# A nanobody against a Cryomorphaceae phosphoesterase

## The starting interface

The starting design was a 114-residue nanobody (VHH) modelled against a phosphoesterase from a Cryomorphaceae bacterium. Every structure here was computed, and every verdict on binding is a prediction drawn from those models, with no measurement behind it.

Target sequence: MLLDKRPLILTLKLNPEAELFFNKLREEYFPPERNYLKAHLTLFHALPGEQLSEIQSGLKEIAGKTIPFQLKPESWKAIGKGVAFILDCPELISLHQQLQSRWTSHLTRQDAQKLWPQITIQNKVSLEEARITMDKIKDLRPPPIQGIGFNLFYYDNGPWEFIESYFFP

Starting nanobody: QVQLVESGGGLVQAGGSLRLSCAASGSISDINFIGWYRQAPGKQRELVAAIISADIIIYADSVKGRFTLSRDNAKNTVYLQMNSLKPEDTAVYYCNVDPTRSYWGQGTQVTVSS

Computed backbone of the complex, before any changes:
Amino acid sequence: MLLDKRPLILTLKLNPEAELFFNKLREEYFPPERNYLKAHLTLFHALPGEQLSEIQSGLKEIAGKTIPFQLKPESWKAIGKGVAFILDCPELISLHQQLQSRWTSHLTRQDAQKLWPQITIQNKVSLEEARITMDKIKDLRPPPIQGIGFNLFYYDNGPWEFIESYFFP
Amino acid sequence: QVQLVESGGGLVQAGGSLRLSCAASGSISDINFIGWYRQAPGKQRELVAAIISADIIIYADSVKGRFTLSRDNAKNTVYLQMNSLKPEDTAVYYCNVDPTRSYWGQGTQVTVSS
């Protein structure tokens, strides 16, 4: 069996209501020629693909012990060349830290940093365009947002390649 | 806390139409999220359509173009107009303002015969 070395991306799986809401905003505000991805909350950007079995084992174990949890909406924020929605969730921070501790030897510098939970709906635009977007959406309140599992992907230059979902019971 | 009651289900032939109602016990004018869900026998409950922030309407891909969601704030009611019904639309339909809570109403049965 050939060992796939592509980096792995881990995202928090959100309830369908939140997914559809943020995807709708991404379709409207993300430059269409750059919009390869659906809306996501990234937990890890580049886990080692050659360690896939170890990563999957950890995800199955941790997900099996995790109850779905609410993410508190905080605010829309301009992020330089775009807009993201910021979330407040101590439970997710703690969960992320558990995974970091499990995979310490596998983390890049970026993945070793403290998680700042956010969902990007626009990137790769000018500062002025991001400000215009903020003015249009500043009063939008998202639906209830719940973490219901993990999604695991291979990184590719374009759409990510889905591997597996791990549901919280 | 707003209580919701579903109605308007029934038996209809494929290609037909039904309008479901979600009647609220109180005002819905300031409610941020109201969603319609369905659950077929042996399947998980799934989101069908939702209205968010009074004017953002989202639909599941399986119903887009066939179902229309609307609200009447004066009557504290949300409607799901279902057109071009298919046998696979057969399910119990529920409405809810917070799907992350454990309470769901009785729902209303929709049965589409071929």
């Amino acid at each position: 069996m050939l060992l796939d070395k592509r980096p792995l991306i881990l995202t928090l799986k959100l309830n369908p209501e939140a997914e559809l809401f943020f995807n709708k905003l991404r379709e409207e505000y993300f430059p269409p020629e750059r919009n390869y991805l659906k809306a996501h909350l990234t937990l890890f950007h580049a886990l080692p693909g050659e360690q896939l079995s170890e990563i999957q084992s950890g995800l199955k174990e941790i997900a099996g012990k995790t109850i779905p949890f609410q993410l508190k909406p905080e605010s829309w924020k301009a992020i330089g060349k775009g807009v993201a929605f910021i979330l407040d969730c101590p439970e997710l921070i703690s969960l992320h830290q558990q995974l970091q501790s499990r995979w310490t030897s596998h983390l890049t510098r970026q993945d070793a940093q403290k998680l700042w939970p956010q969902i990007t709906i626009q990137n790769k635009v000018s500062l002025e365009e991001a400000r215009i977007t903020m003015d249009k959406i500043k009063d939008l309140r998202p639906p209830p947002i719940q973490g219901i599992g993990f999604n695991l992907f291979y990184y590719d230059n374009g759409p990510w390649e889905f591997i597996e979902s791990y549901f919280f019971p | 806390q707003v209580q919701l009651v579903e109605s308007g289900g029934g038996l209809v032939q494929a290609g037909g139409s039904l309008r479901l109602s979600c009647a609220a016990s109180g005002s819905i004018s300031d409610i941020n999220f109201i969603g319609w869900y369905r659950q077929a026998p042996g399947k998980q409950r799934e989101l069908v359509a939702a209205i968010i922030s009074a004017d953002i309407i989202i639909y599941a891909d399986s119903v887009k173009g066939r179902f229309t969601l609307s609200r009447d704030n004066a009557k504290n009611t949300v409607y799901l107009q279902m057109n071009s019904l298919k046998p696979e639309d057969t399910a119990v339909y529920y409405c809810n303002v917070d799907p992350t809570r454990s309470y769901w109403g009785q729902g209303t049965q929709v049965t589409v015969s071929s």

Residues are numbered sequentially along each chain, so nanobody positions follow no antibody numbering scheme.

The nanobody spanned a target helix, from Pro16 to Glu27, and a neighbouring loop, from Asp139 to Pro144. On the helix, target Glu17 was surrounded by the binder's Phe33, Tyr37, Leu47 and Pro99, and formed a hydrogen bond with Tyr37. On the loop, the binder's Asn32 and Ser53 made hydrogen bonds to the backbone. Ile52 and Ile56 of CDR2 each touched both helix and loop, Ile58 lay against target Leu20, and Thr100 of CDR3 reached target Gln70 and Gln146.

Each step introduced one or two mutations into the template, meaning the best design up to that point, and was judged against it.

## CDR2 and CDR1 across the helix and loop

Step 1 introduced I52D, which was predicted to destabilize the complex severely. Ile52 had rested against target Phe21 and Pro143, whereas the aspartate variant could not be placed on the target with confidence. A carboxylate between these nonpolar rings would probably shed its water with nothing to compensate. The template stayed as it was.

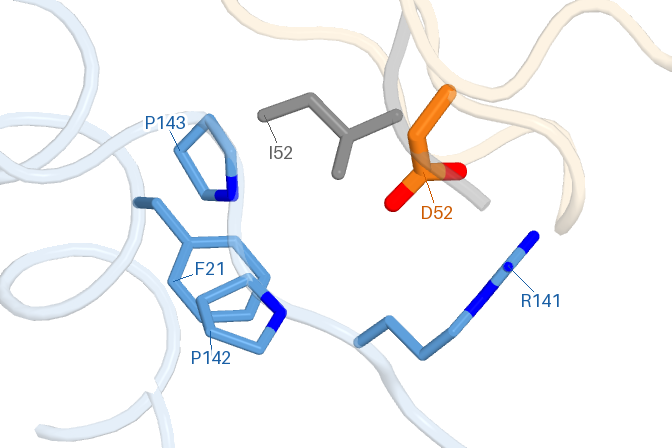
I52D overlaid on the template's pose near target Phe21 and Pro143, with the old side chain in gray, the new one in orange and target residues in blue. In every panel, a dashed line is a polar contact in that particular model; the text goes by what most predictions agree on, which may be fewer bonds.

Step 2 paired I52W with Y59G, and the prediction was a less stable complex. Trp52 kept the contacts with Phe21 and Pro143 and added target Leu20, while position 59 only grazed Leu20 before and after. However, the binder's Ser53 lost its hydrogen bond to the target's Arg141 backbone, and Ile56 lost contact with target Lys24. The bulky indole may have displaced its neighbours, or glycine may have loosened CDR2. Neither mutation was kept.

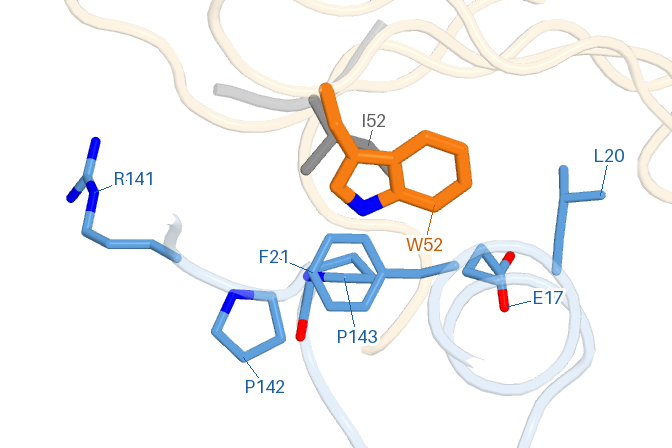
I52W among target Glu17, Leu20, Phe21 and Pro143.

N32T, in step 3, was also predicted to destabilize the complex. Asn32 of CDR1 had hydrogen-bonded to the backbone of target Arg141 and Pro142, but threonine merely touched Arg141. It seems to have given up those bonds without gaining anything in return, and it was dropped.

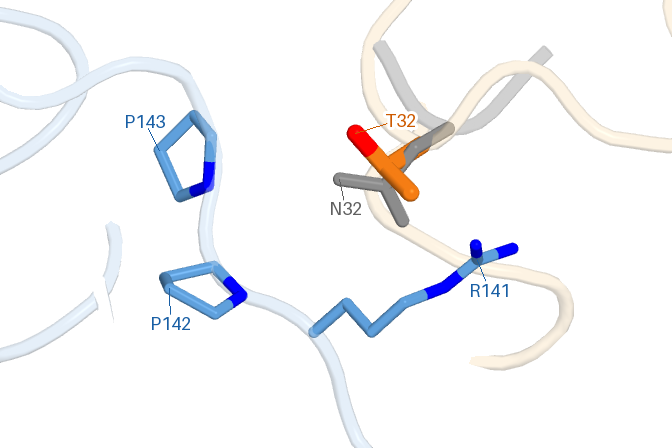
N32T beside target Arg141, Pro142 and Pro143.

Step 4 combined S53R and I58T, with a large predicted loss of stability. The template had a hydrogen bond from Ser53 to the Arg141 backbone and a nonpolar contact between Ile58 and Leu20, but the variant had no reliable binding position. An arginine next to target Arg141 could be repelled, although the polar threonine may have contributed too. The starting design remained the template.

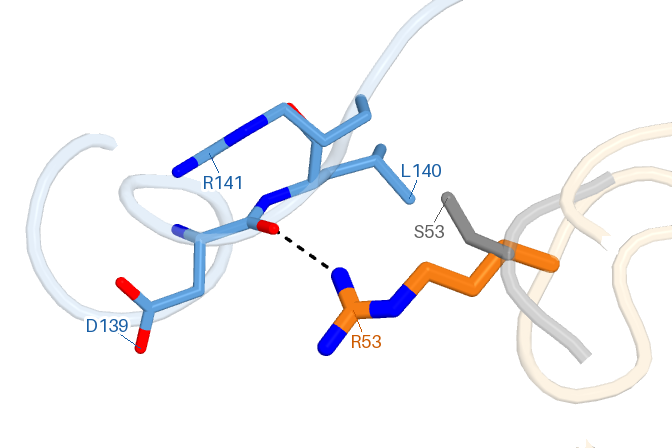
S53R near target Asp139, Leu140 and Arg141.

In step 5, I52Y was predicted to stabilize the complex greatly. Tyrosine preserved the contacts with Phe21 and Pro143 and added a hydrogen bond to the backbone of target Glu17. Its flat ring plausibly fitted the phenylalanine and proline surfaces better than a branched chain did. Elsewhere, the binder's Ile58 gained contact with Lys24, while Asn32 lost its bond to Arg141, Phe33 left Pro144 and Thr100 left Gln70. This variant became the template.

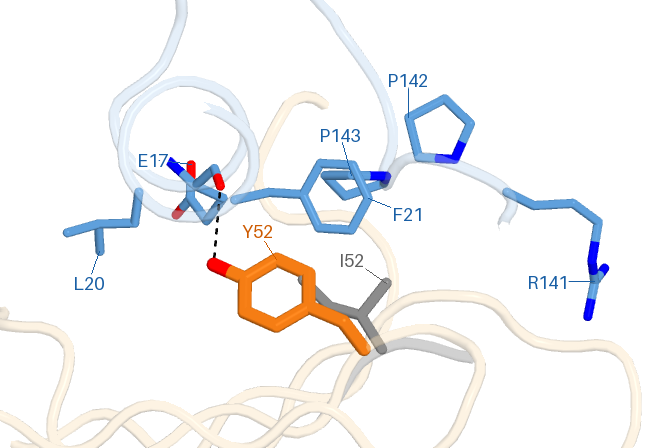
I52Y with target Glu17, Leu20, Phe21 and Pro143.

## The edge along Arg141

Step 6 made N32V and yielded a complex predicted to be more stable. Valine gave up the remaining hydrogen bond to the target's Pro142 backbone, but lay against Arg141, Pro142 and Pro143. A nonpolar side chain probably suited the prolines and the hydrocarbon stem of the arginine. The similarly shaped threonine had been tried before Tyr52 was present, so polarity may not be the only reason their outcomes differed. Val32 was carried forward.

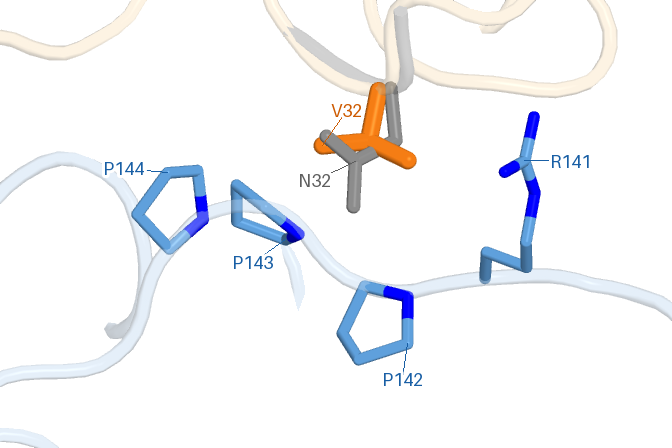
N32V against the target loop from Arg141 to Pro144.

S53D and I58A came together in step 7 and were predicted to stabilize the complex further. Asp53 kept the backbone hydrogen bond to Arg141, added a salt bridge with its side chain and touched target Leu140. Ala58, though smaller, still reached Leu20 and Lys24. The binder's Asp30 also formed a salt bridge with Arg141, and Leu47 gained contacts with Glu17 and Leu20. A few contacts disappeared, including that between Val32 and Pro143.

Charge pairing around Arg141 was a plausible source of the gain, but neither mutation was tested alone. Both entered the template.

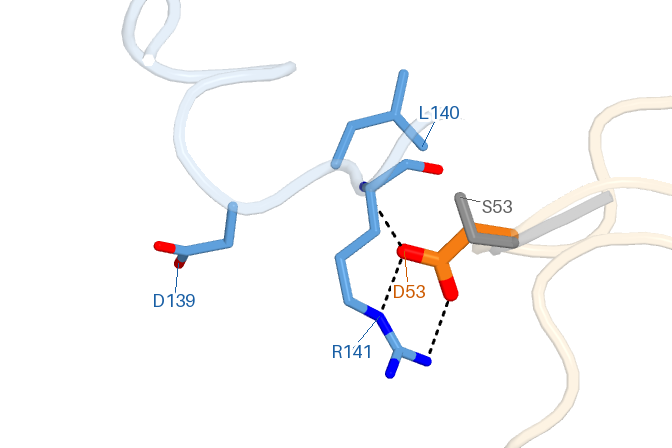
S53D beside target Asp139, Leu140 and Arg141.

## The surface around Glu17, Phe21 and Pro143

Step 8, Y52F, left the predicted stability essentially unchanged. In the template, Tyr52 was by now hydrogen-bonded to the backbone of both Glu17 and Phe21. Phenylalanine lost those bonds, retained the contacts with Phe21 and Pro143, and picked up Leu20. This suggested that the ring supplied most of the benefit and that the hydroxyl was dispensable. Tyr52 stayed.

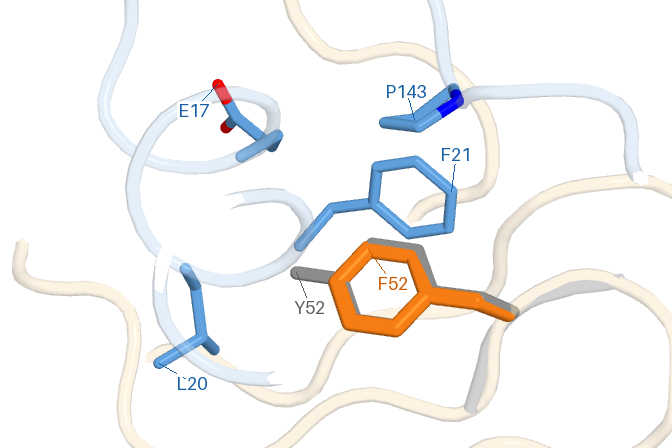
Y52F among target Glu17, Leu20, Phe21 and Pro143.

Step 9 brought F33P and Y59T, a pair predicted to be strongly destabilizing. The binder's Phe33 had linked target Glu17 on the helix to Pro143 on the loop, while Tyr59 had only brushed Leu20. The variant gave no trustworthy arrangement of the two proteins. Losing the Phe33 ring and constraining the backbone with proline seemed the likelier cause, though Tyr59 might support the nanobody's own structure. Both mutations were discarded.

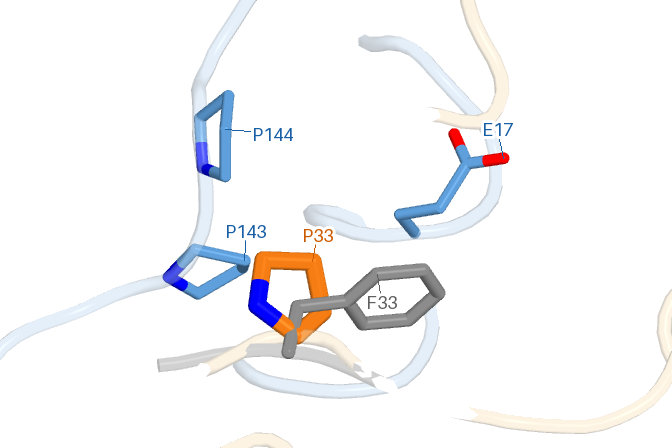
F33P overlaid on the template's pose near target Glu17, Pro143 and Pro144.

With Y52D and Y59R in step 10, predicted stability fell sharply. The mutations removed the ring that met Phe21 and Pro143 and put a charge at the peripheral position 59, and the model could not settle on a binding mode. The result echoed I52D and was consistent with a poor tolerance for a carboxylate at 52, although Arg59 may have shared the blame. The template was retained.

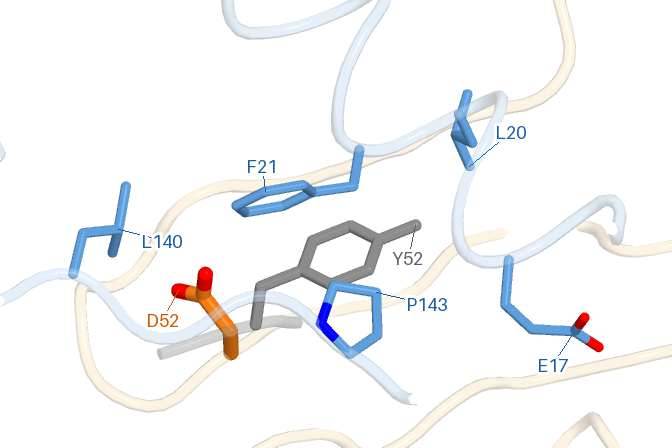
Y52D overlaid on the template's pose among target Glu17, Leu20, Phe21, Leu140 and Pro143.

## CDR1 and position 53 at the target loop

V32L, in step 11, was predicted neither to stabilize nor to destabilize the complex appreciably. Leucine touched Arg141, just as valine did in the template. The position apparently had room for a larger nonpolar side chain but offered it no further partner, and Val32 remained.

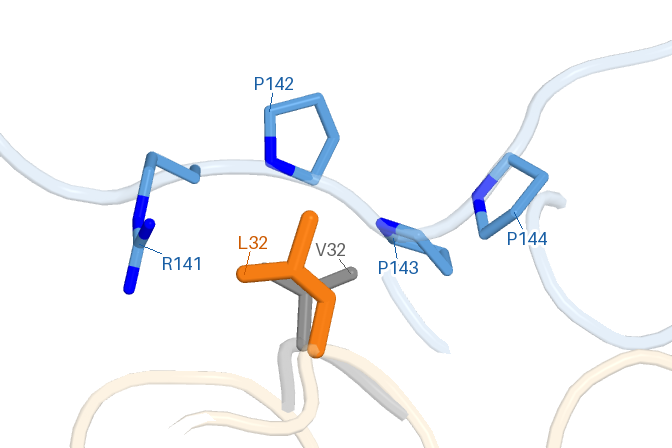
V32L alongside target Arg141, Pro142, Pro143 and Pro144.

Step 12 tried D30E, again with little change in predicted stability. Glutamate maintained the salt bridge with target Arg141, and a hydrogen bond appeared between the binder's backbone and that residue. Either length of acidic side chain seemed able to reach the arginine, so Asp30 stayed in the template.

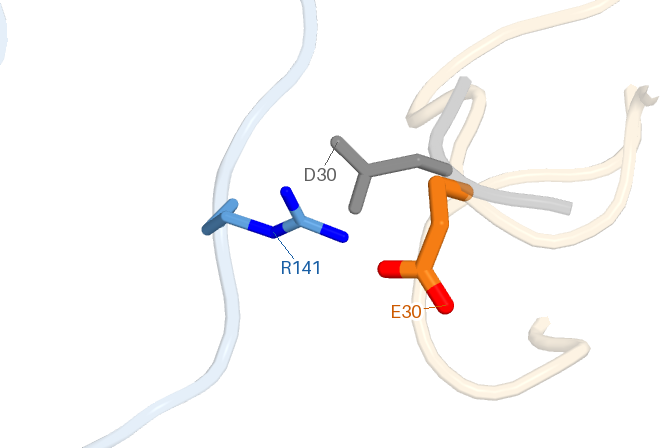
D30E next to target Arg141.

The mutations of step 13, F33I and D53K, were predicted to destabilize the complex heavily. The nanobody shifted on the target, so that Ile33 met target Phe167 and Lys53 just skimmed it. Their former contacts with Glu17, Pro143, Leu140 and Arg141 were gone. So were the Asp30 salt bridge, the Val32 contact with Arg141 and the Tyr37 contact with Glu17. Charge reversal beside Arg141 and loss of the Phe33 ring were both credible causes, and neither mutation was kept.

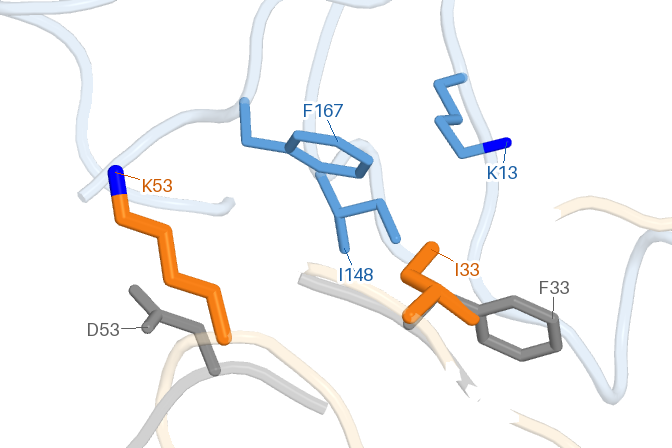
D53K and F33I, with the template binder overlaid on the new pose, near target Lys13, Ile148 and Phe167.

## CDR2 against the helix

Step 14 tested Y52H, for which a less stable complex was predicted. Histidine still touched Phe21 and Pro143 but made no hydrogen bonds to the helix backbone, and the binder's Asp98 gained a contact with target Pro144. Phenylalanine had lacked the same bonds at no evident cost, so the smaller, more polar ring was the more likely explanation. Tyr52 was retained.

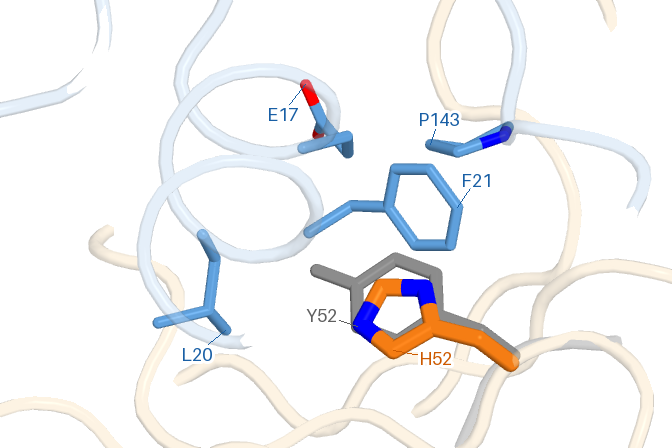
Y52H with target Glu17, Leu20, Phe21 and Pro143.

Step 15 joined Y52M to A58Q, and the complex was predicted to be far less stable. Tyr52 had lain against Phe21 and Pro143, and Ala58 against Leu20 and Lys24, but the variant's placement was too uncertain to assign contacts. Flexible methionine may have been a poor substitute for a ring, or glutamine may have crowded the helix. The pair was not adopted.

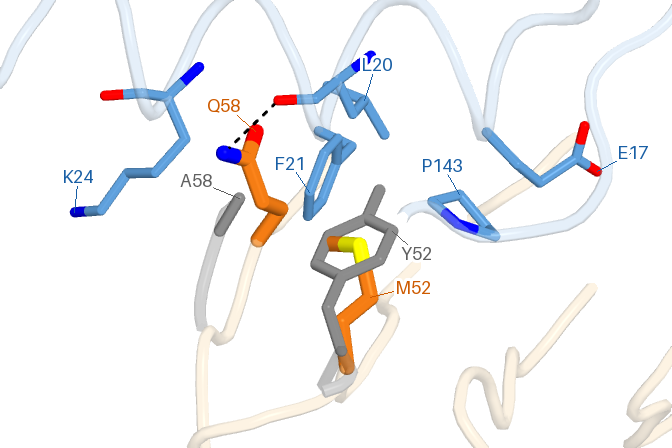
Y52M and A58Q near target Glu17, Leu20, Phe21, Lys24 and Pro143.

## What the target asks of a binder

The best design was the template established in step 7, carrying N32V, I52Y, S53D and I58A. It was predicted to form a much more stable complex than the starting nanobody, and its interface was modelled with confidence.

Final nanobody: QVQLVESGGGLVQAGGSLRLSCAASGSISDIVFIGWYRQAPGKQRELVAAIYDADIIAYADSVKGRFTLSRDNAKNTVYLQMNSLKPEDTAVYYCNVDPTRSYWGQGTQVTVSS

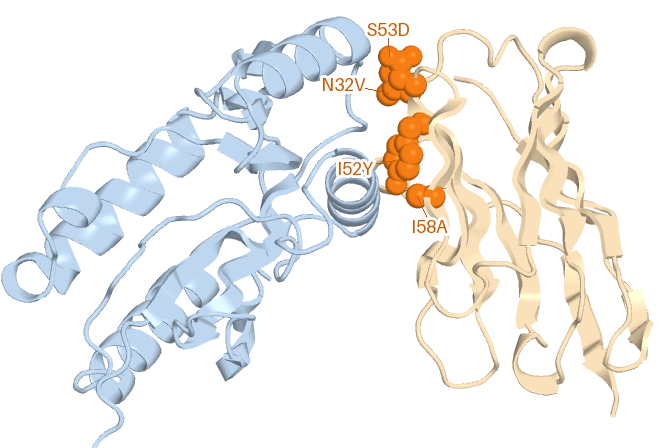
The whole final complex, with the target in pale blue, the binder in pale orange and the side chains that differ from the start as orange spheres.

The predictions favored, above all, a six-membered aromatic ring at binder position 52, against target Phe21 and Pro143. Tyrosine and phenylalanine served about equally, while isoleucine and histidine did less well and aspartate did very poorly. Tryptophan and methionine appeared only in unfavorable pairs.

Around target Arg141, the favored arrangement was aspartate at 53, either acidic residue at 30, and valine or leucine at 32. Alanine sufficed at 58, facing Leu20 and Lys24, although its own contribution was never isolated. Target Glu17 remained enclosed by the binder's Phe33, Tyr37, Leu47 and Pro99, and binder Lys64 formed a salt bridge with target Glu27. Of these supporting residues, only Phe33 was ever mutated.

The models argued most directly against an acid at 52. They also cautioned against a positive charge at 53, polar side chains at 58, and replacing Phe33 or Tyr59, though each of those warnings rested on paired mutations. Overall, they favored aromatic packing between the target's helix and loop, with negative charge placed beside Arg141.